The surface that this minibinder covered was almost entirely helical, a patch of aromatic and aliphatic side chains bordered by polar and charged ones. It belonged to a DUF4375 domain-containing protein from Bacteria candidate phyla, and the 87-residue binder met it mainly through helices 3 and 4.

Target sequence: MMQLVQEKFGDDTDIDFLNQEAGRLYDIFGDNLVDYFEPMLTEGQKEEFDKLVDQGANQDNLLNYLVDNIPDLETQILQVLVQFREQYLRQQQEA

Starting binder sequence: SPESAKEARNFIKQFISETKNKKHKEKAKEILKLFEKVSDSERAQELAIDYMLLINFFAGNGNSERTVKLISKFLDILIKELEKIIN

Predicted starting complex, target first:
């Protein structure tokens, strides 16, 4: 996410700001991935996924479950990233 | 475009310089070699930019074994896609 933040604000921007913004984007993009792929699970997979959520699994554990259980997820993540990148860079024009 | 080709090349080179995983580094070096063969292709430029952003997303999460596996999958996909463009 640092590259995306650097693209939006430039390399001369304060590094502490860039790091905080990259962390924020990481969390948002990770949540968008979970929201996008959770509905694609089968009924049995959703039961397993819900158990992970109830056990307090973090975003990384949930994403790994989705990666392991949804075929061709890696190519579909690209569509989510492209939309996320476009929305993020578009906000730059609303200031 | 020449600017997109430069951006894609820089993303690949930056990952090569920053990664601590030898397998990832070797795969990224292969990507750079393949990319230079098709660097004028707008499709190759878009694929390299987008997949390198994904790779850097998961690399920024740390070096967990789950992250290492996922980055390897993205590197392999990008290799295959660039090879398709080369024919």
């Amino acid at each position: 996410m640092m590259q995306l933040v650097q693209e939006k604000f430039g390399d001369d921007t304060d590094i502490d700001f860039l790091n905080q913004e990259a962390g924020r984007l990481y969390d948002i993009f990770g949540d968008n991935l979970v929201d996008y792929f959770e509905p694609m699970l089968t009924e049995g997979q959703k039961e397993e996924f819900d158990k992970l959520v109830d056990q307090g699994a973090n975003q990384d554990n949930l994403l790994n479950y989705l990666v392991d259980n949804i075929p061709d997820l890696e190519t579909q993540i690209l569509q989510v990233l492209v939309q996320f990148r476009e929305q993020y860079l578009r906000q730059q024009q609303e200031a | 475009s020449p600017e997109s080709a430069k951006e894609a090349r820089n993303f690949i080179k930056q990952f090569i310089s920053e990664t601590k995983n030898k397998k990832h580094k070797e795969k990224a070096k292969e990507i750079l070699k393949l990319f230079e063969k098709v660097s004028d292709s707008e499709r190759a430029q878009e694929l390299a930019i987008d997949y390198m952003l994904l790779i850097n997303f998961f690399a920024g999460n740390g070096n967990s074994e789950r992250t290492v596996k996922l980055i390897s999958k993205f590197l392999d996909i990008l290799i295959k896609e660039l090879e398709k463009i080369i024919n």

However plausible they seem, all structures and binding effects described here were computed, not measured. Each variant was made from and compared with the parent sequence, meaning the best design up to that point.

K69R replaced a helix 4 lysine that had no steady contact with the target. It was predicted to be neutral. Arg69 formed a salt bridge with the target's Asp68, but exposed ion pairs compete with water and often add little. Neutral variants, like deleterious ones, were not carried forward.

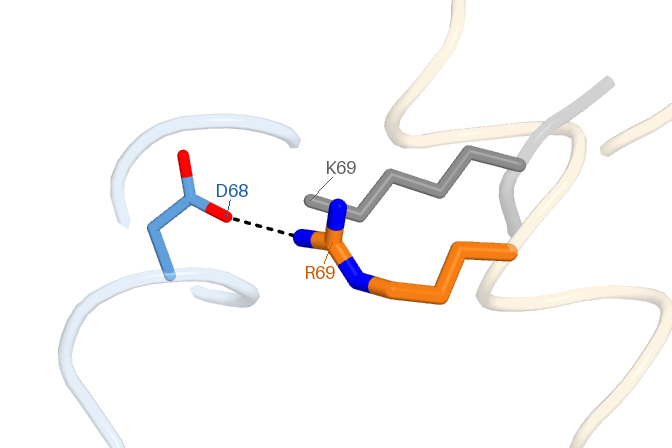
K69R beside target Asp68, with the old side chain in gray, the new one in orange and the target in blue. Each close-up shows one of several predicted models, with close polar atoms joined by dashes; the description keeps to bonds found in a majority of the models.

L53Y changed a helix 3 leucine that grazed the target's Gln3, Leu4, Leu81 and Arg85. Predicted affinity decreased. The complex could not be modelled reliably, so crowding by the larger ring was only a possible cause.

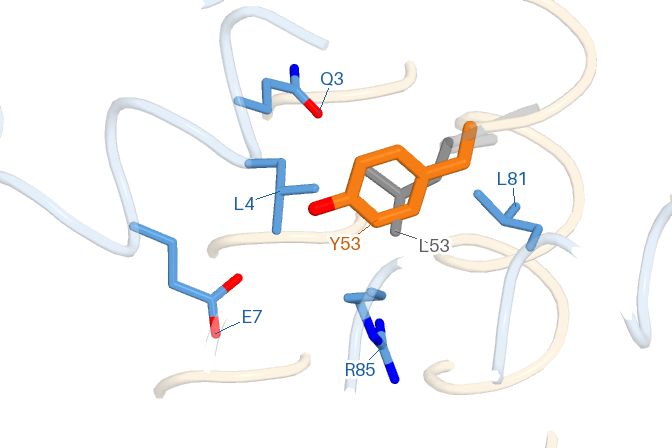
L53Y among target Gln3, Leu4, Glu7, Leu81 and Arg85.

F57R/I77E altered two binder residues: Phe57 in helix 3, which lay against target Met1, Tyr26 and Phe29, and Ile77 in helix 4, which touched target Glu74. Together they were predicted to be neutral. The binder shifted, and Arg57 stayed against Tyr26 and Phe29 while adding a hydrogen bond to target Gln59 and a salt bridge to Asp60. The binder's Glu77 found no lasting partner. Gains and losses may have cancelled.

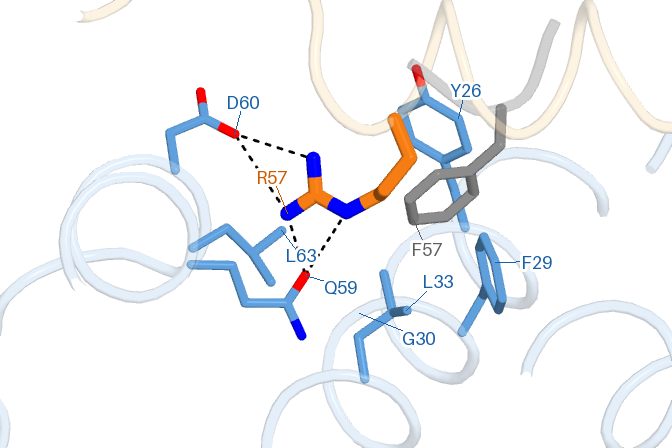
F57R with target Tyr26, Phe29, Gln59, Asp60 and Leu63.

In helix 4, K73I replaced a lysine that rested on the target's Glu74 and paired with its charge. The change was predicted to be deleterious. No dependable binding geometry emerged, but isoleucine cannot form a salt bridge, which suggested that this one mattered.

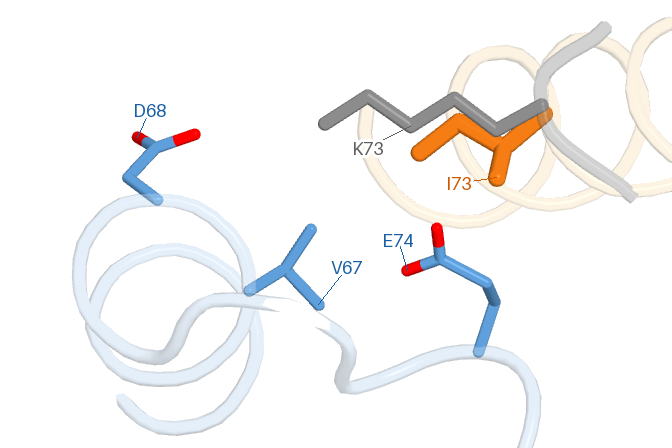
K73I near target Val67, Asp68 and Glu74.

N61L exchanged a helix 3 asparagine that hydrogen-bonded to target Tyr26 and Asp60. Predicted affinity hardly moved. Leu61 only brushed target Gln59 and Leu63, and binder Leu70 lost touch with target Val67, so the original hydrogen bonds apparently contributed little.

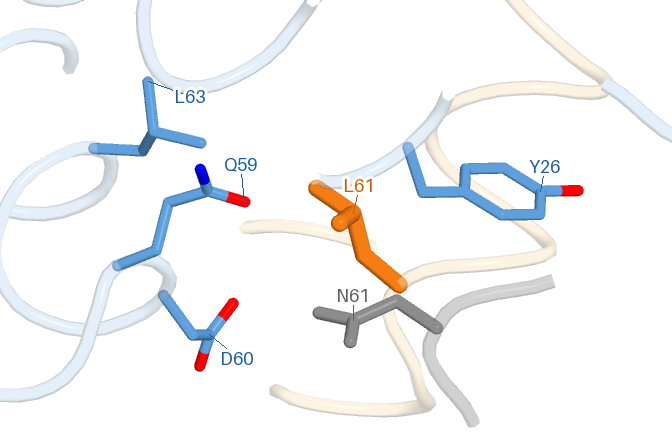
N61L with target Tyr26, Gln59, Asp60 and Leu63.

The binder's Phe74, in helix 4, sat against target Glu74 and Ile77. Replacing it in F74H decreased predicted affinity and left the binder's placement uncertain. The smaller, more polar histidine probably covered the target's isoleucine less well.

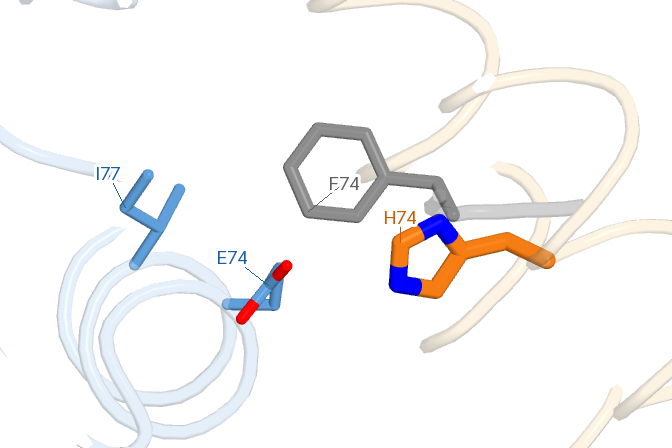
F74H beside target Glu74 and Ile77.

D50N turned a helix 3 aspartate, in contact with target Leu78, into its amide. This was predicted to be beneficial. Asn50 settled against target Val82, while binder Phe57 gained contact with target Gly30 and binder Asn61 eased off target Tyr26. An uncharged group likely cost less to strip of water beside these nonpolar residues. The variant became the parent sequence.

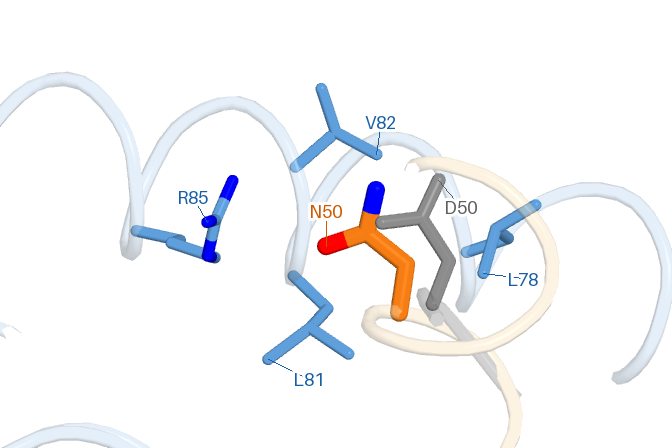
D50N among target Leu78, Leu81, Val82 and Arg85.

F57W enlarged the ring nestled among target Met1, Tyr26, Phe29, Gly30, Leu33 and Leu63. Predicted affinity decreased. Trp57 kept those neighbours and hydrogen-bonded to the Tyr26 backbone, but binder Leu54 lost contact with target Leu78 and Leu81. The rigid, bulky indole may have pried the adjacent packing apart.

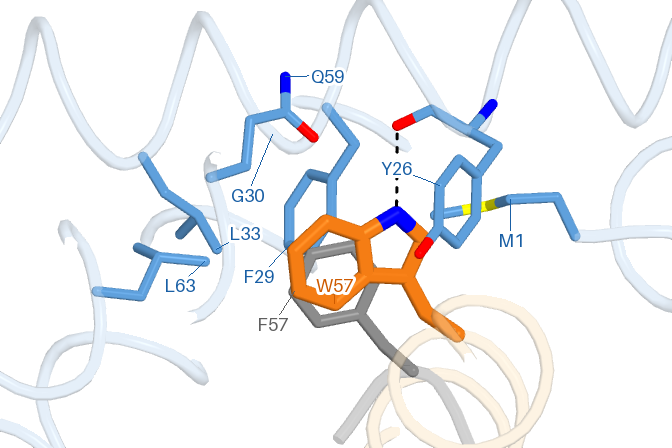
F57W with target Met1, Tyr26, Phe29, Leu33 and Leu63.

F57Y added a hydroxyl to the same phenylalanine in the same pocket. The replacement was predicted to be neutral. Tyr57 retained every neighbour except Gly30, while binder Lys73 lay less closely against target Glu74. The pocket seemed to accept either six-membered ring.

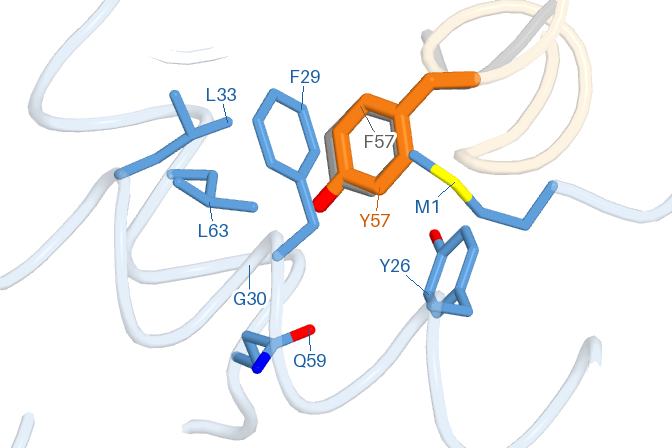
F57Y amid target Met1, Tyr26, Phe29, Gly30 and Leu33.

F11H/F57D changed that pocket residue along with Phe11 of binder helix 1, which leaned on target Gln3. Predicted affinity decreased sharply, and no reliable complex was obtained. Burying a short acidic side chain in a nonpolar pocket was a likely cost, though the two effects could not be separated.

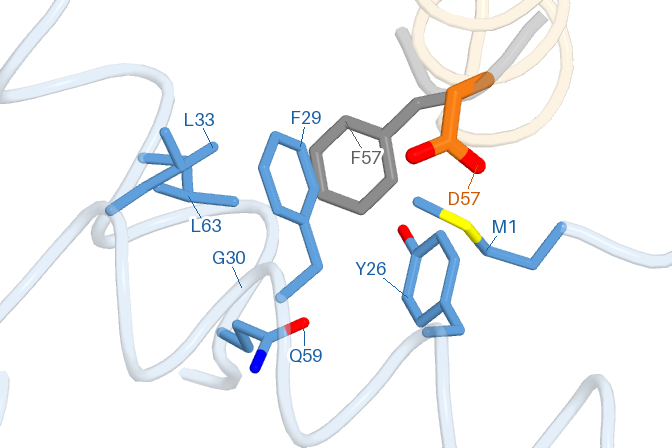
F57D, laid onto the earlier design's pose, with target Met1, Tyr26, Phe29 and Leu33.

N61K replaced the asparagine that now touched target Asp60 and hydrogen-bonded to Asn64. Predicted affinity increased. Lys61 formed a salt bridge with Asp60 and a hydrogen bond with target Gln59, plausibly supplying a charge match that neither asparagine nor leucine offered. N61K joined D50N in the parent sequence.

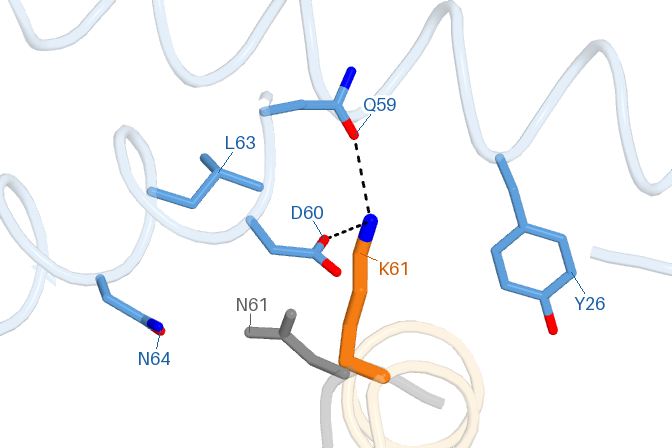
N61K with target Tyr26, Gln59, Asp60 and Asn64.

R66K shortened a helix 4 arginine that lay along target Asn64 and Val67 and formed a salt bridge with Asp68. The predicted effect was neutral. Lys66 kept only Asp68, and binder Leu53 gained contact with target Leu81. Either positive side chain seemed adequate.

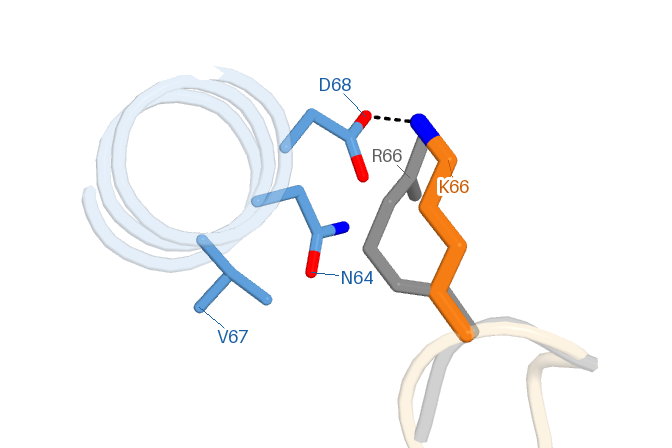
R66K alongside target Asn64, Val67 and Asp68.

F11T put a small polar residue in place of the ring resting on target Gln3. Predicted affinity was essentially unchanged. Thr11 still touched Gln3 and added a hydrogen bond to it, perhaps making up for its smaller surface.

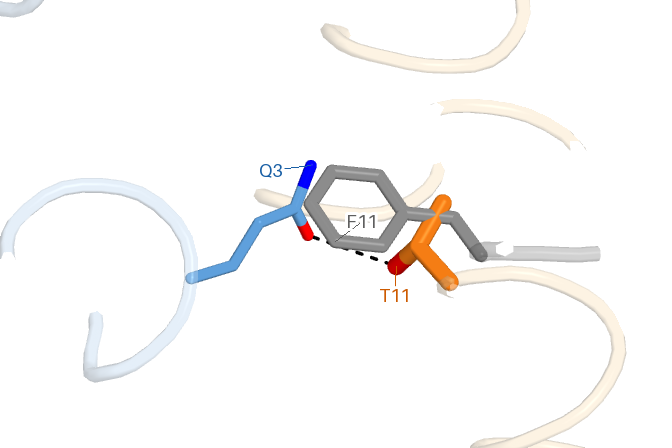
F11T next to target Gln3.

The binder's Ile77 by now only skimmed target Glu74, and its replacement in I77Q was predicted to be neutral. Gln77 made similarly faint contact with target Glu74 and Thr75, consistent with a tolerant position at the rim.

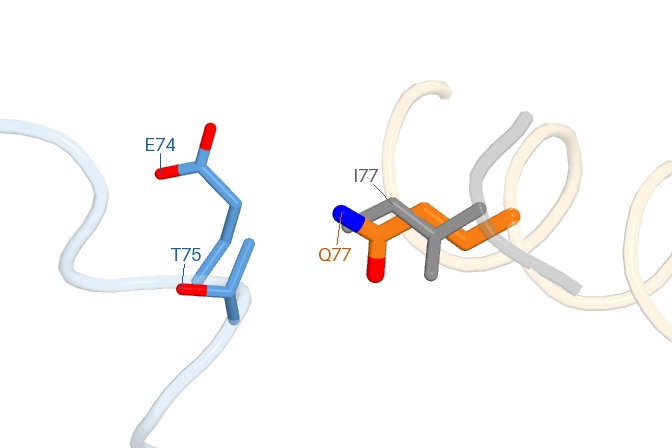
I77Q near target Glu74 and Thr75.

N50W placed tryptophan where asparagine met target Val82. It was predicted to be strongly deleterious. Trp50 reached target Leu4, Leu81 and Arg85, but binder Phe57 lost target Met1, and binder Arg66 no longer lay against target Asn64. The large ring probably disturbed the wider fit at a cost its own contacts could not repay.

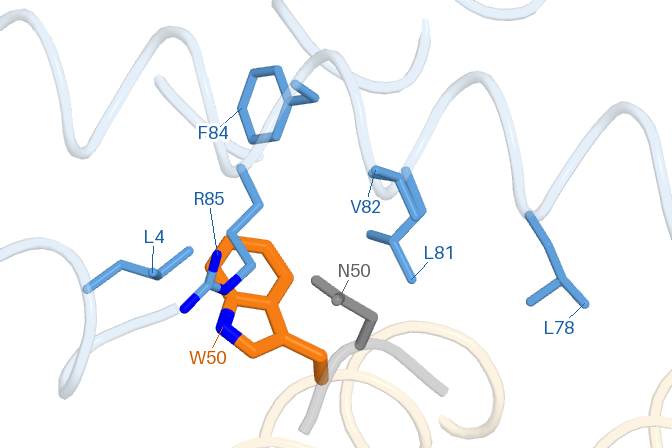
N50W among target Leu4, Leu81, Val82 and Arg85.

E30K reversed a charge on helix 2, at a residue with no persistent target contact. Predicted affinity stayed about level. Lys30 found no partner either, presumably being too distant to matter.

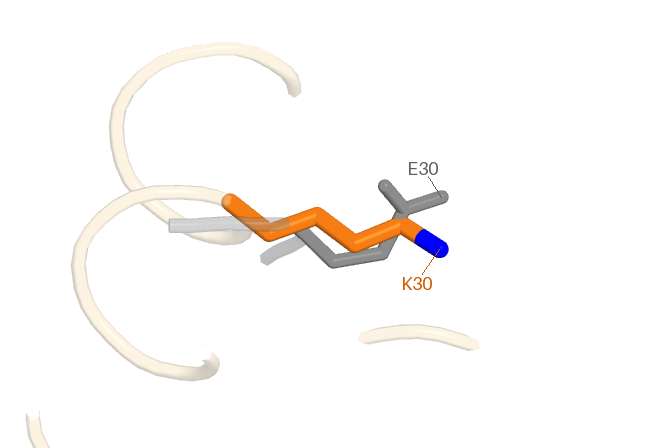
E30K, with no target residue close enough to be drawn.

E7R/I77M changed the binder's Glu7, on helix 1 against the target's like-charged Glu7, and its Ile77, which grazed target Glu74. The pair was predicted to be beneficial. Arg7 rested on target Glu7, while binder Met77 and Leu70 both pressed against Glu74. Relief of repulsion, the longer reach of methionine, or both could have been responsible. Both replacements entered the parent sequence.

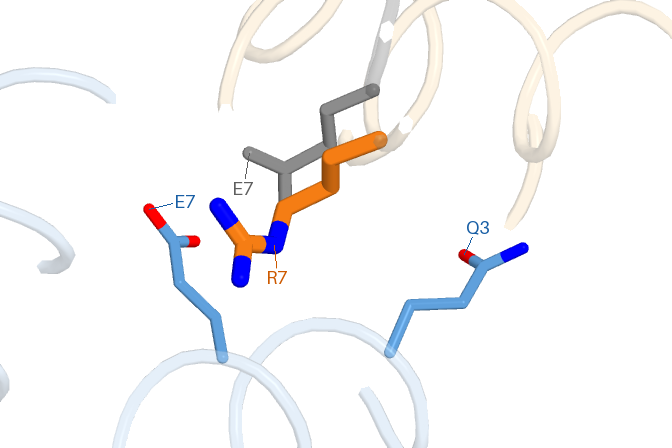
E7R beside target Gln3 and Glu7.

L54E/F57Q replaced two helix 3 residues: Leu54, enclosed by target Phe29, Ile77, Leu78 and Leu81, and Phe57 in the adjoining pocket. A large decrease in predicted affinity followed, and the binder could not be placed with confidence. Polar groups likely disrupted the hydrophobic centre of the interface, although neither replacement was tested alone.

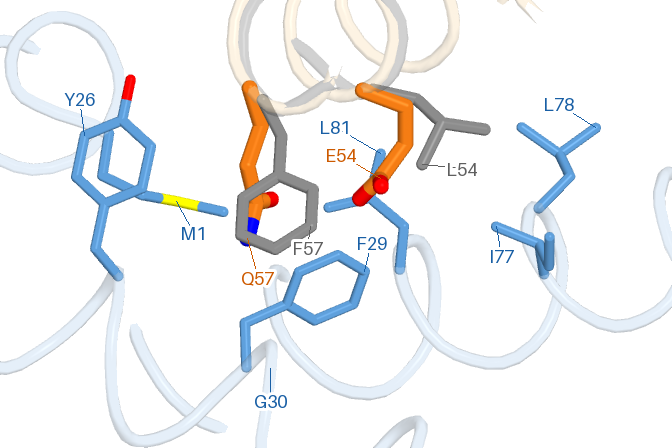
L54E/F57Q, laid onto the earlier design's pose, with target Tyr26, Phe29, Ile77, Leu78 and Leu81.

F57Y was made in the current parent sequence, where Phe57 touched target Met1, Tyr26, Phe29, Leu33 and Leu63. Predicted affinity increased, and the replacement was kept. Tyr57 held all of these but Leu63, while binder Lys61 lost its hydrogen bond to target Gln59 and its close packing against Asp60. These contacts did not explain the gain. Since F57Y had earlier been neutral, its effect apparently depended on the surrounding sequence.

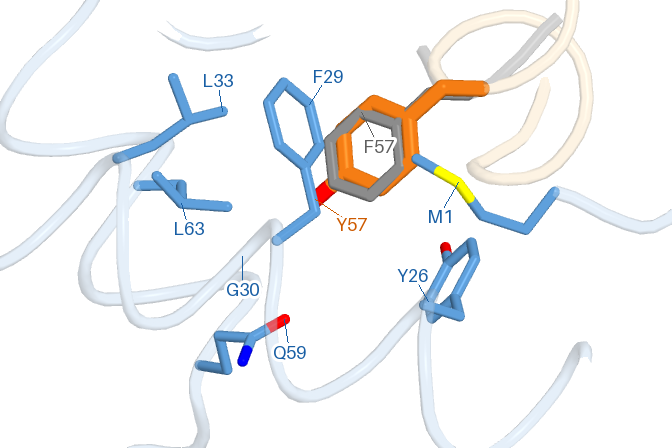
F57Y with target Met1, Tyr26, Phe29, Leu33 and Leu63.

That variant, E7R/D50N/F57Y/N61K/I77M relative to the start, was the best overall. It was predicted to bind far better than the starting design, and its interface was modelled with confidence.

Final binder sequence: SPESAKRARNFIKQFISETKNKKHKEKAKEILKLFEKVSDSERAQELAINYMLLINYFAGKGNSERTVKLISKFLDMLIKELEKIIN

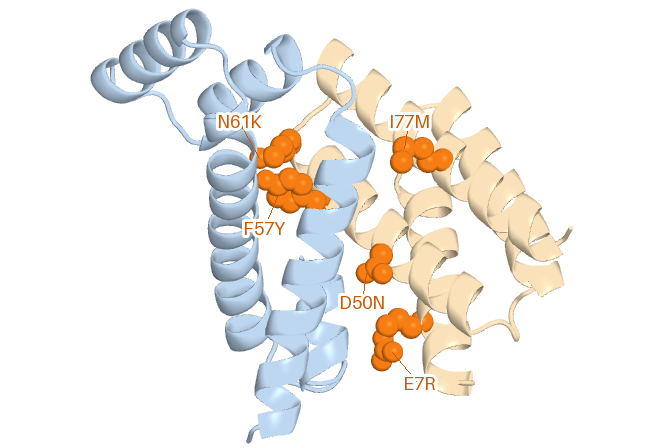
The whole final complex, with the target in pale blue, the binder in pale orange and side chains that differ from the start as orange spheres.

For this target, the predictions favored a hydrophobic centre, with binder Leu54 against target Phe29, Ile77, Leu78 and Leu81, binder Phe74 on target Ile77, and tyrosine or phenylalanine at position 57 beside target Tyr26 and Phe29. Tyrosine had the advantage in the final background, and arginine was tolerated in a double variant that shifted the binder. Position 50 did best with a small, uncharged amide.

Around that centre, the predictions favored positive side chains facing the target's acids: Lys61 at Asp60, Lys73 at Glu74, arginine or lysine at position 66 near Asp68, and Arg7 at Glu7, the last assessed only together with Met77. Binder positions 11, 30 and 69 were indifferent to the single replacements tried. The changes to avoid were tryptophan at 50 or 57, tyrosine at 53, isoleucine at 73, histidine at 74 and, judging from double variants, acidic or amide side chains in the hydrophobic centre at 54 and 57.